Mutating a minibinder against a DUF3144 domain-containing protein

A helical asparagine stood out in the target's binding site, where its amide, able both to donate and to accept hydrogen bonds, faced the binder's first helix. The target was a DUF3144 domain-containing protein from Alphaproteobacteria, possibly just one domain of it, and the binder was a three-helix minibinder of 71 residues.

Target sequence: MTEESDELTLNTQIANQFINIANSLISDGKPAMAIASGLRHASANFSAFAIASSQLTPPPLDTLNSEFNELFTYYFERHRENTPNDLGLEALIEKAKNEI

Starting binder: SEFLRRIQEIDRNASFYLGHADQLEELFQVAKLYVRKHGQEGDPEWQEALRRLENLVASAKRVAAARAANN

The two are predicted to dock like this:
């Protein structure tokens, strides 16, 4: 997380914390699809709590679904592109080789 | 060490690296050689970092295999 470029909303900062947990679970060997399913369960549970606590009736499900669809489409395209930028891996590998 | 910190950063951002199976595997092999060269095989922090990196490589290979099967 780059703090200077995250002058964004609180929501993005919180989401990054959950993504840190998801990435740790990947590194622990959990299947990515199971992690994604668990995140959807947690999101539905806490959203229902927040909406019920705010006495919003009827719950704004269409708004929630639209937001998810927009975010999913955005992130799916970023992940699918499989960019030629290796996220600095080649440089890191080369530097480490020079220190062996 | 700086190298260890960089690997831990990759671990914290693991989902962004799932498309880079070949580079991640090379990183893992280099990290194993680095740890042996610097006598750090017994360091628990390095042991955990290598375990998590190995799991990330396996996950990235599963992604690569799934993409190939869908072509």
């Amino acid at each position: 997380m780059t703090e200077e470029s995250d002058e964004l909303t609180l929501n993005t900062q919180i989401a990054n914390q959950f993504i840190n947990i998801a990435n740790s679970l990947i590194s622990d060997g959990k299947p990515a699809m199971a992690i994604a399913s668990g995140l959807r369960h947690a999101s539905a549970n806490f959203s229902a709590f927040a909406i019920a606590s705010s006495q919003l009736t009827p719950p704004p499900l269409d708004t929630l679904n639209s937001e998810f669809n927009e975010l999913f489409t955005y992130y799916f395209e970023r992940h699918r592109e499989n960019t030629p930028n290796d996220l600095g891996l080649e440089a890191l590998i080369e530097k480490a080789k020079n220190e062996i | 060490s700086e190298f260890l910190r960089r690997i831990q950063e990759i671990d914290r951002n693991a989902s962004f690296y799932l498309g880079h199976a070949d580079q991640l595997e090379e990183l893992f092999q280099v990290a194993k050689l680095y740890v042996r060269k610097h006598g750090q095989e017994g360091d628990p922090e390095w042991q955990e970092a290598l375990r998590r990196l190995e799991n990330l490589v396996a996950s990235a290979k599963r992604v690569a295999a799934a993409r190939a099967a869908n072509n």

All structures and changes in binding were computed, and none was checked by experiment.

At the start, binder helix 1 lay against target Asn23, Ile26 and Ser27, and helix 3 met target Ser27, Asp28 and Gly29. Helix 2 followed a largely hydrophobic target face from Leu89 to Ile100. Each candidate was made by mutating the running best, initially this starting binder.

1. Against the target, Y17H+G19T made for a worse predicted binder. Binder Tyr17 had rested on target Leu87 and Leu89, while Gly19, in the following binder loop, had no lasting contact. The candidate could not be placed reliably, so its contacts were unknown. Poorer cover of the leucines or loss of a flexible glycine might have been responsible.

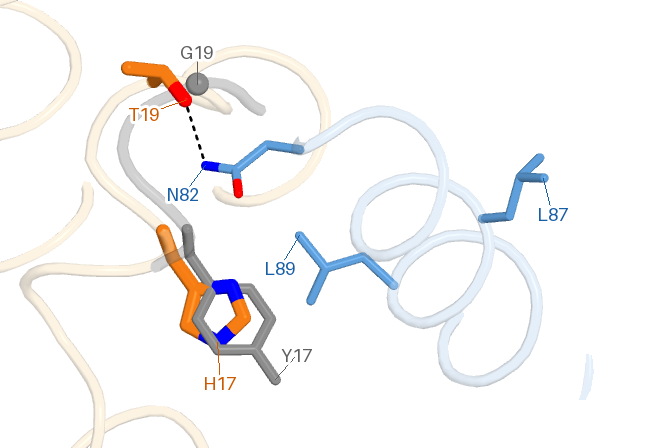
Y17H+G19T is shown with target Asn82, Leu87 and Leu89, with old side chains gray, new ones orange and target residues blue. Dashes in these pictures mark polar contacts in a single prediction; only those that persist from model to model count as bonds in the text.

2. Predicted engagement of the target by the R12K variant persisted essentially unchanged. Arginine and lysine at this helix 1 position both hydrogen-bonded to target Asn23 through their backbone, which probably made the exchange of positive side chains unimportant.

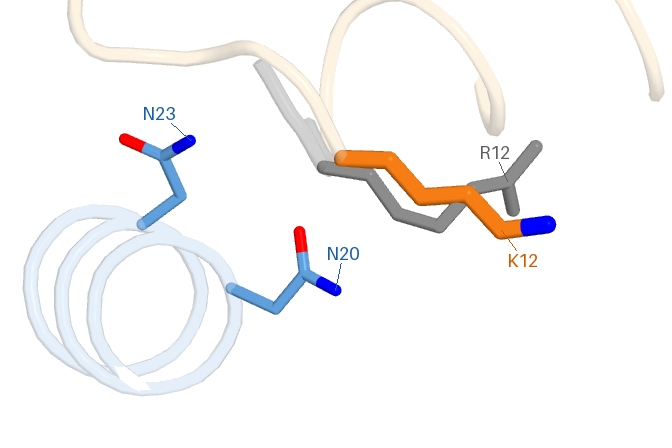
R12K is shown with target Asn20 and Asn23.

3. Introducing N13H left modelled binding about the same. The helix 1 asparagine had only grazed target Asn23, and histidine did likewise, apparently neither adding nor removing anything useful.

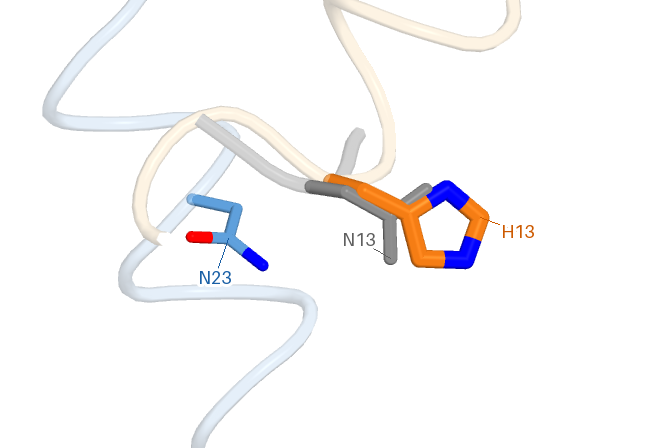
N13H appears beside target Asn23.

4. F16V made for a binder of similar predicted strength. On helix 1, Phe16 had brushed target Arg78, His79 and Leu87, whereas the smaller valine settled against Leu87. The aromatic ring seemed dispensable, but the new packing brought no clear gain, and the starting binder remained the running best.

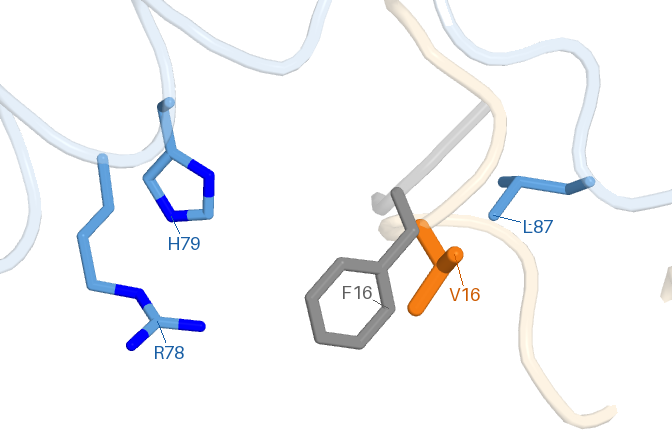
F16V is drawn with target Arg78, His79 and Leu87.

5. Computed engagement by the A14R+R67N variant held roughly steady. Binder Ala14 on helix 1 had sat against target Ile26, and binder Arg67 on helix 3 had skimmed target His79. Neither replacement kept a stable contact, and the binder shifted on the target, perhaps accommodating the bulky new arginine. Neither mutation was kept.

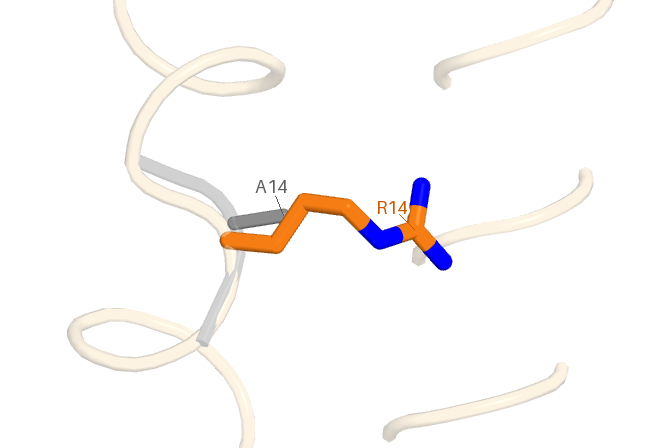
A14R is shown with the old binder overlaid on the new pose and no target residue near enough to draw.

6. Introducing S15R+S59N raised predicted binding greatly, and this candidate became the running best. On helix 1, Arg15 kept the serine's backbone hydrogen bond to target Asn23 but gave up its side-chain bond. On helix 3, Ser59 had scarcely reached target Ile26, whereas Asn59 hydrogen-bonded to the backbone of target Ile26 and Lys30 and lay against Gly29. An amide suits such a spot, since backbone groups often lack partners where a helix ends.

Elsewhere, binder Ala14 gained a backbone bond to target Asn23, binder Asn55 packed against target Asp28, and binder Arg62 bonded to the backbone of target Gly29. Because the mutations arrived together, neither could be credited alone.

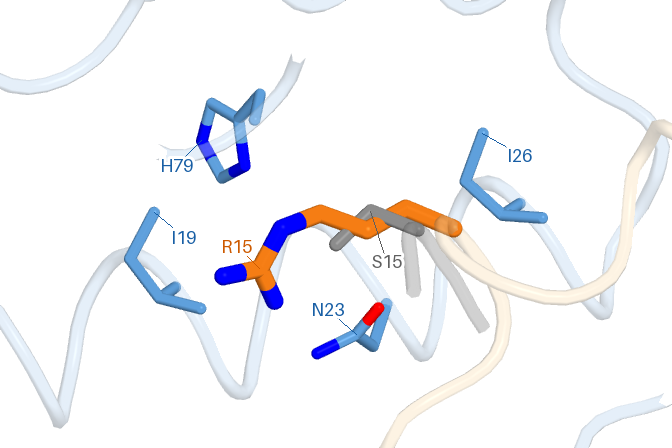
S15R is shown with target Ile19, Asn23, Ile26 and His79.

7. Against the target, R15E made for a weaker binder in the prediction. Arg15 had bonded through its backbone to target Asn23, but glutamate found no steady contact. The binder moved, and helix 1 also lost the bonds from Asp11 to target Ser27 and from Arg12 and Ala14 to target Asn23. This suggested that the side chain at position 15 influenced how the whole helix sat.

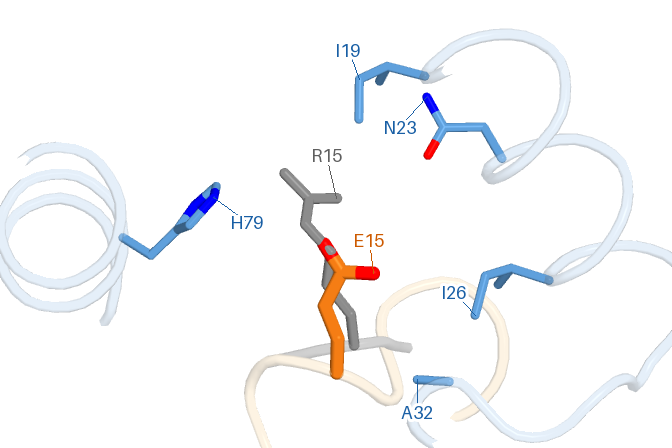
R15E appears with target Ile19, Asn23, Ile26, Ala32 and His79.

8. Modelled engagement by the R51Q variant stayed much as it was. Binder Arg51 on helix 3 had formed a salt bridge with target Asp28, and glutamine made no persistent contact. The bridge evidently contributed little, as is common when water competes for a charge pair. The mutation was not carried forward.

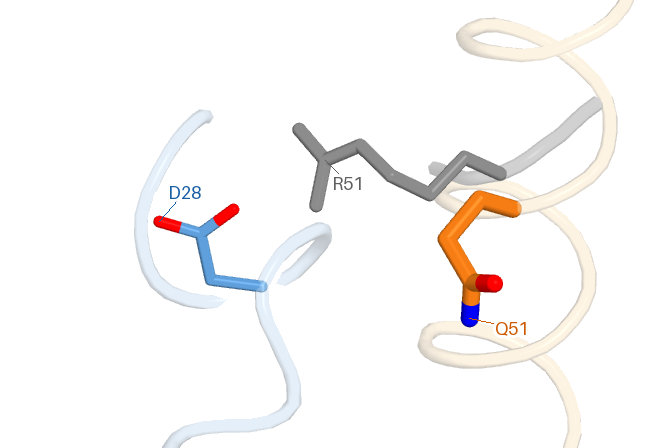
R51Q is shown with target Asp28.

9. Introducing N55T lowered predicted binding. Binder Asn55 on helix 3 had hydrogen-bonded to the backbone of target Ser27 and leaned on Asp28, while threonine only grazed Ser27. Binder Ala14 and Arg15 also lost their bonds to target Asn23, and binder His20 its packing on target Asn85. The short, branched threonine probably could not reproduce the fit of the amide.

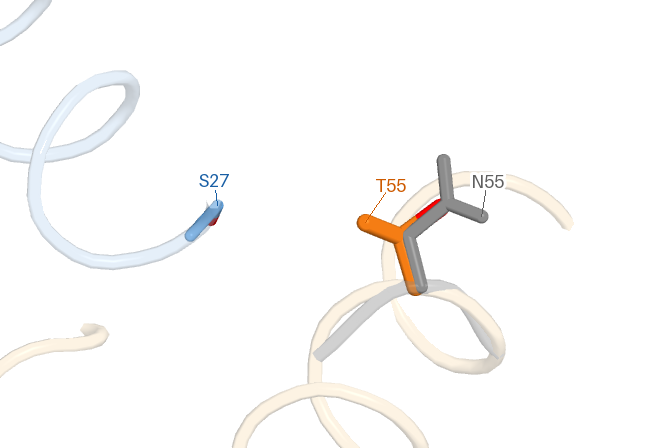
N55T is shown near target Ser27, with the old binder overlaid on the new pose.

10. N59Y made for a far worse predicted binder. Asn59 had bonded to the backbone of target Ile26 and Lys30, whereas tyrosine lay against target Ile26, Pro31 and Ala32 and bonded to the Ala32 backbone. Binder Leu33 gained contact with target Ile100, but binder His20 lost its hold on target Asn85 and Asp86. Despite its new contacts, the large ring seemed a poor substitute for a compact amide matched to the target's backbone.

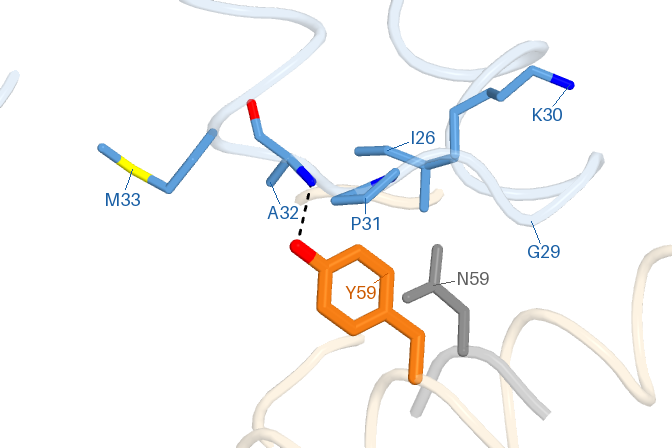
N59Y is drawn with target Ile26 and the stretch from Gly29 to Met33.

11. Predicted engagement by the D11L variant intensified, making it the running best. On helix 1, Asp11 had hydrogen-bonded to target Ser27 with its side chain, and leucine did so through its backbone. Binder Phe16 lost its packing on target His79, and binder Asn55 its bond to the target Ser27 backbone. These contacts did not explain the gain, though leucine may have been easier than a charged aspartate to shield from water.

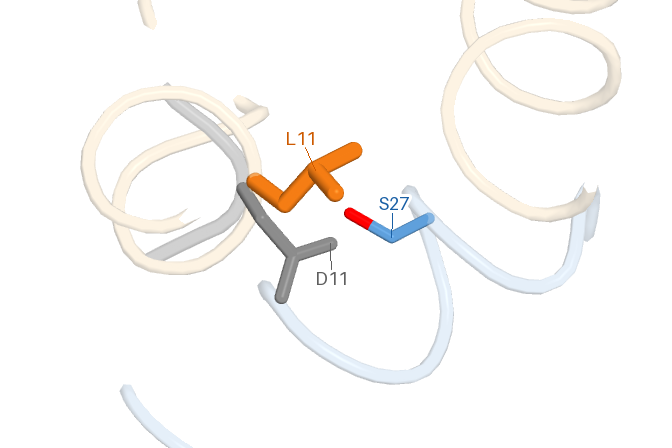
D11L appears beside target Ser27.

12. Introducing H38F left computed binding essentially intact, and the mutation was not adopted. His38 on helix 2 had hydrogen-bonded to the backbone of target Glu99. Phenylalanine packed against that residue instead, while binder Tyr34 ceased to. Either the changes offset one another or these contacts mattered little.

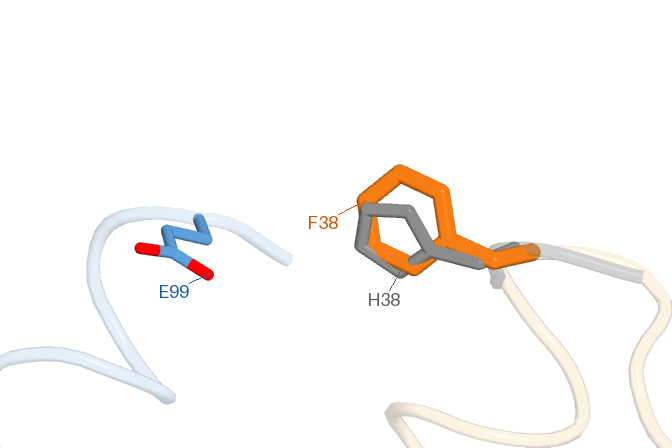
H38F is shown with target Glu99.

13. Against the target, F3Q+E26A made for a poorer modelled binder. Phe3 on helix 1 had covered target Leu92 and Ala96; glutamine kept the Ala96 contact and hydrogen-bonded to target Glu99. Glu26 on helix 2 had rested on target Ile93 and formed a salt bridge with Lys97, while alanine hardly reached Ile93. A new bond from binder Gln23 to target Glu90 and packing of binder Leu33 on target Ile100 did not compensate. The cost could have come from lost hydrophobic cover, the lost charge pair or both.

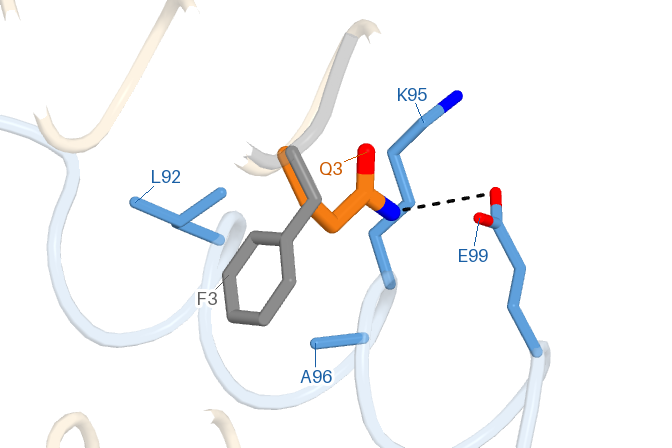
F3Q is drawn with target Leu92, Lys95, Ala96 and Glu99.

14. Engagement by the E2D variant was predicted to remain about the same. Glu2 on helix 1 had only brushed target Lys95, whereas aspartate formed a salt bridge with it. A charge pair so near the binder's terminus was perhaps too exposed to help, and Glu2 stayed.

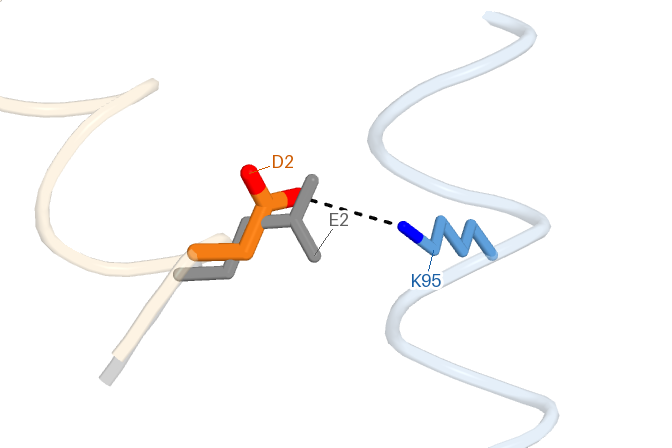
E2D appears beside target Lys95.

15. Introducing R15N lowered predicted binding sharply. Asparagine kept the arginine's backbone bond to target Asn23 and added a side-chain bond and packing there. Binder Ala14, His20 and Asn55 gained contacts too, while bonds from binder Leu11 to target Ser27 and from binder Arg62 to target Gly29 disappeared. The contacts did not account for so large a drop. Together with R15E, however, the result suggested that arginine supplied something these shorter side chains lacked, possibly reach or positive charge.

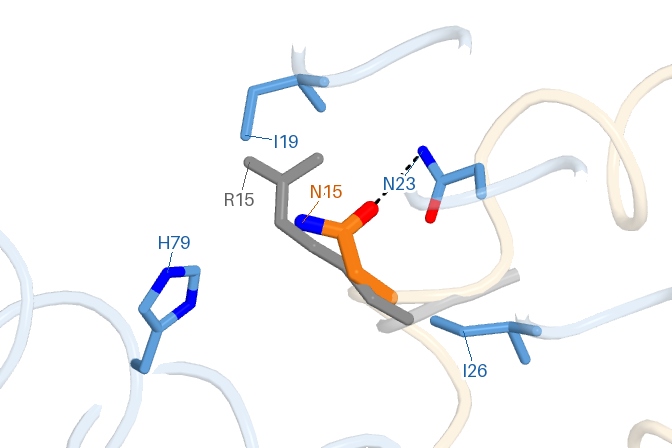
R15N is shown with target Ile19, Asn23, Ile26 and His79.

16. N55R made for a worse binder in the model. Like Asn55 before it, the helix 3 arginine lay against target Asp28, and it added a salt bridge to that residue. Since threonine had also fared worse, the position seemed to favor the size and shape of asparagine, even over a complementary charge.

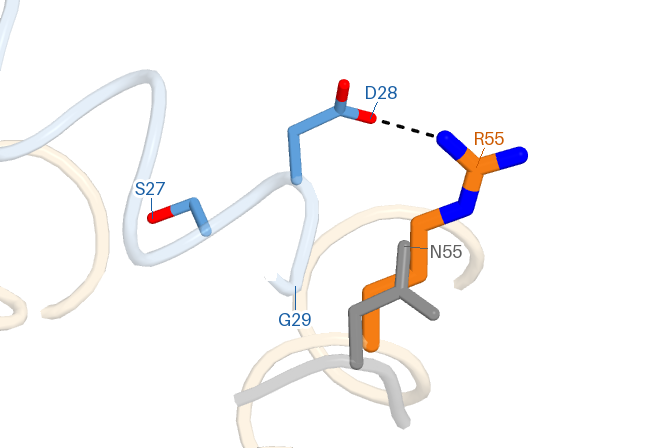
N55R is drawn with target Ser27, Asp28 and Gly29.

17. Computed engagement by the F16Q variant strengthened, and it became the running best. Phe16 had made only glancing contact with target Leu87, whereas glutamine packed against it. Binder Arg15 now reached target Ile19, binder His20 met target Pro84, and binder Asn55 regained its bond to the target Ser27 backbone, although binder Arg62 lost its bond to target Gly29. Valine had also packed against target Leu87, in an earlier background and without benefit, so that contact alone was an unlikely explanation. A flexible, polar side chain may have let its neighbors settle better.

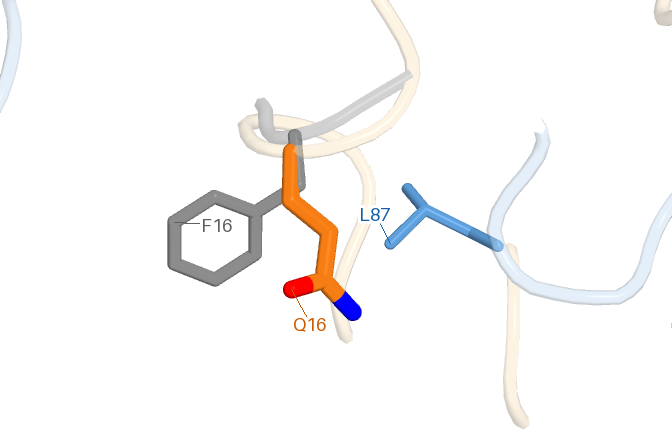
F16Q appears beside target Leu87.

18. Introducing R62F reduced predicted binding. Arg62 on helix 3 had rested on target Pro31, but phenylalanine found no lasting contact. Binder His20 lost target Pro84, and binder Asn55 lost both its bond to target Ser27 and its packing on Gly29. Aromatic rings often stack on proline, but here the longer, more flexible arginine apparently reached it more easily.

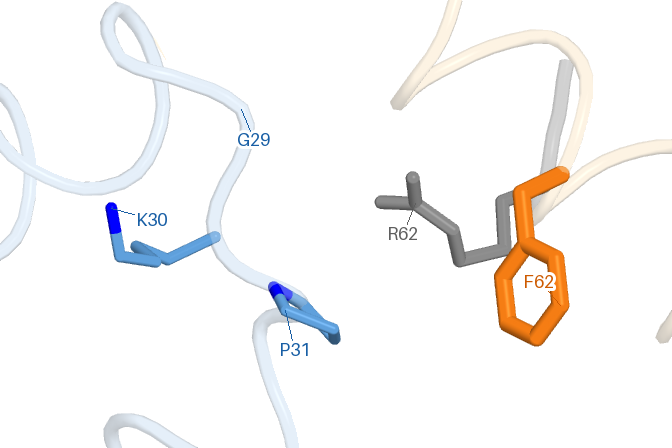
R62F is shown with target Gly29, Lys30 and Pro31.

The best design overall was candidate 17, which carried D11L+S15R+F16Q+S59N. It was predicted to bind far better than the starting binder, and its interface was modelled with confidence.

Final binder: SEFLRRIQEILRNARQYLGHADQLEELFQVAKLYVRKHGQEGDPEWQEALRRLENLVANAKRVAAARAANN

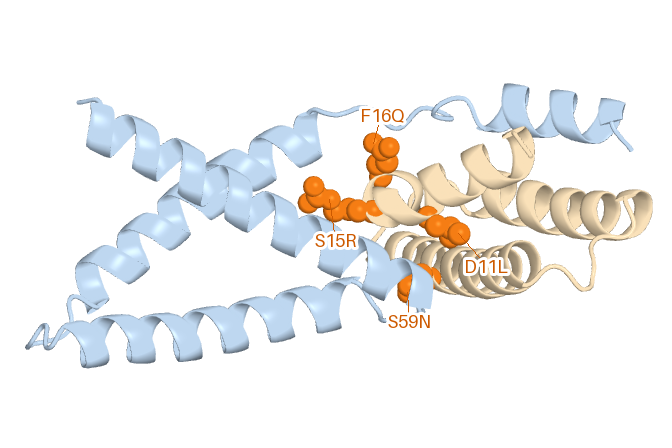
The whole final complex is shown with the target pale blue, the binder pale orange and the side chains that differ from the start as orange spheres.

The predictions favored a binder that met the target's helix end and loop, from Ile26 to Pro31, with asparagines at binder positions 55 and 59 to bond to the backbone and arginine at 62 to reach the proline. Along target Ile19, Asn23 and Ser27, they favored hydrogen bonds from the backbone of binder helix 1, with arginine at 15 and leucine rather than aspartate at 11. Glutamine was preferred at binder position 16, beside target Leu87. The target's hydrophobic face from Leu87 to Ile100 stayed covered by binder Phe3, Tyr17, Leu24, Leu27, Val30 and Tyr34, with binder Glu26 paired to target Lys97, though none of these was tested alone.

The changes to avoid were glutamate or asparagine at binder position 15, threonine or arginine at 55, tyrosine at 59, phenylalanine at 62, and the pairs Y17H+G19T and F3Q+E26A. Added salt bridges brought no predicted gain, and extra contacts sometimes accompanied large losses. On the whole, the predictions favored side chains that fitted their own site while leaving the rest of the interface well seated.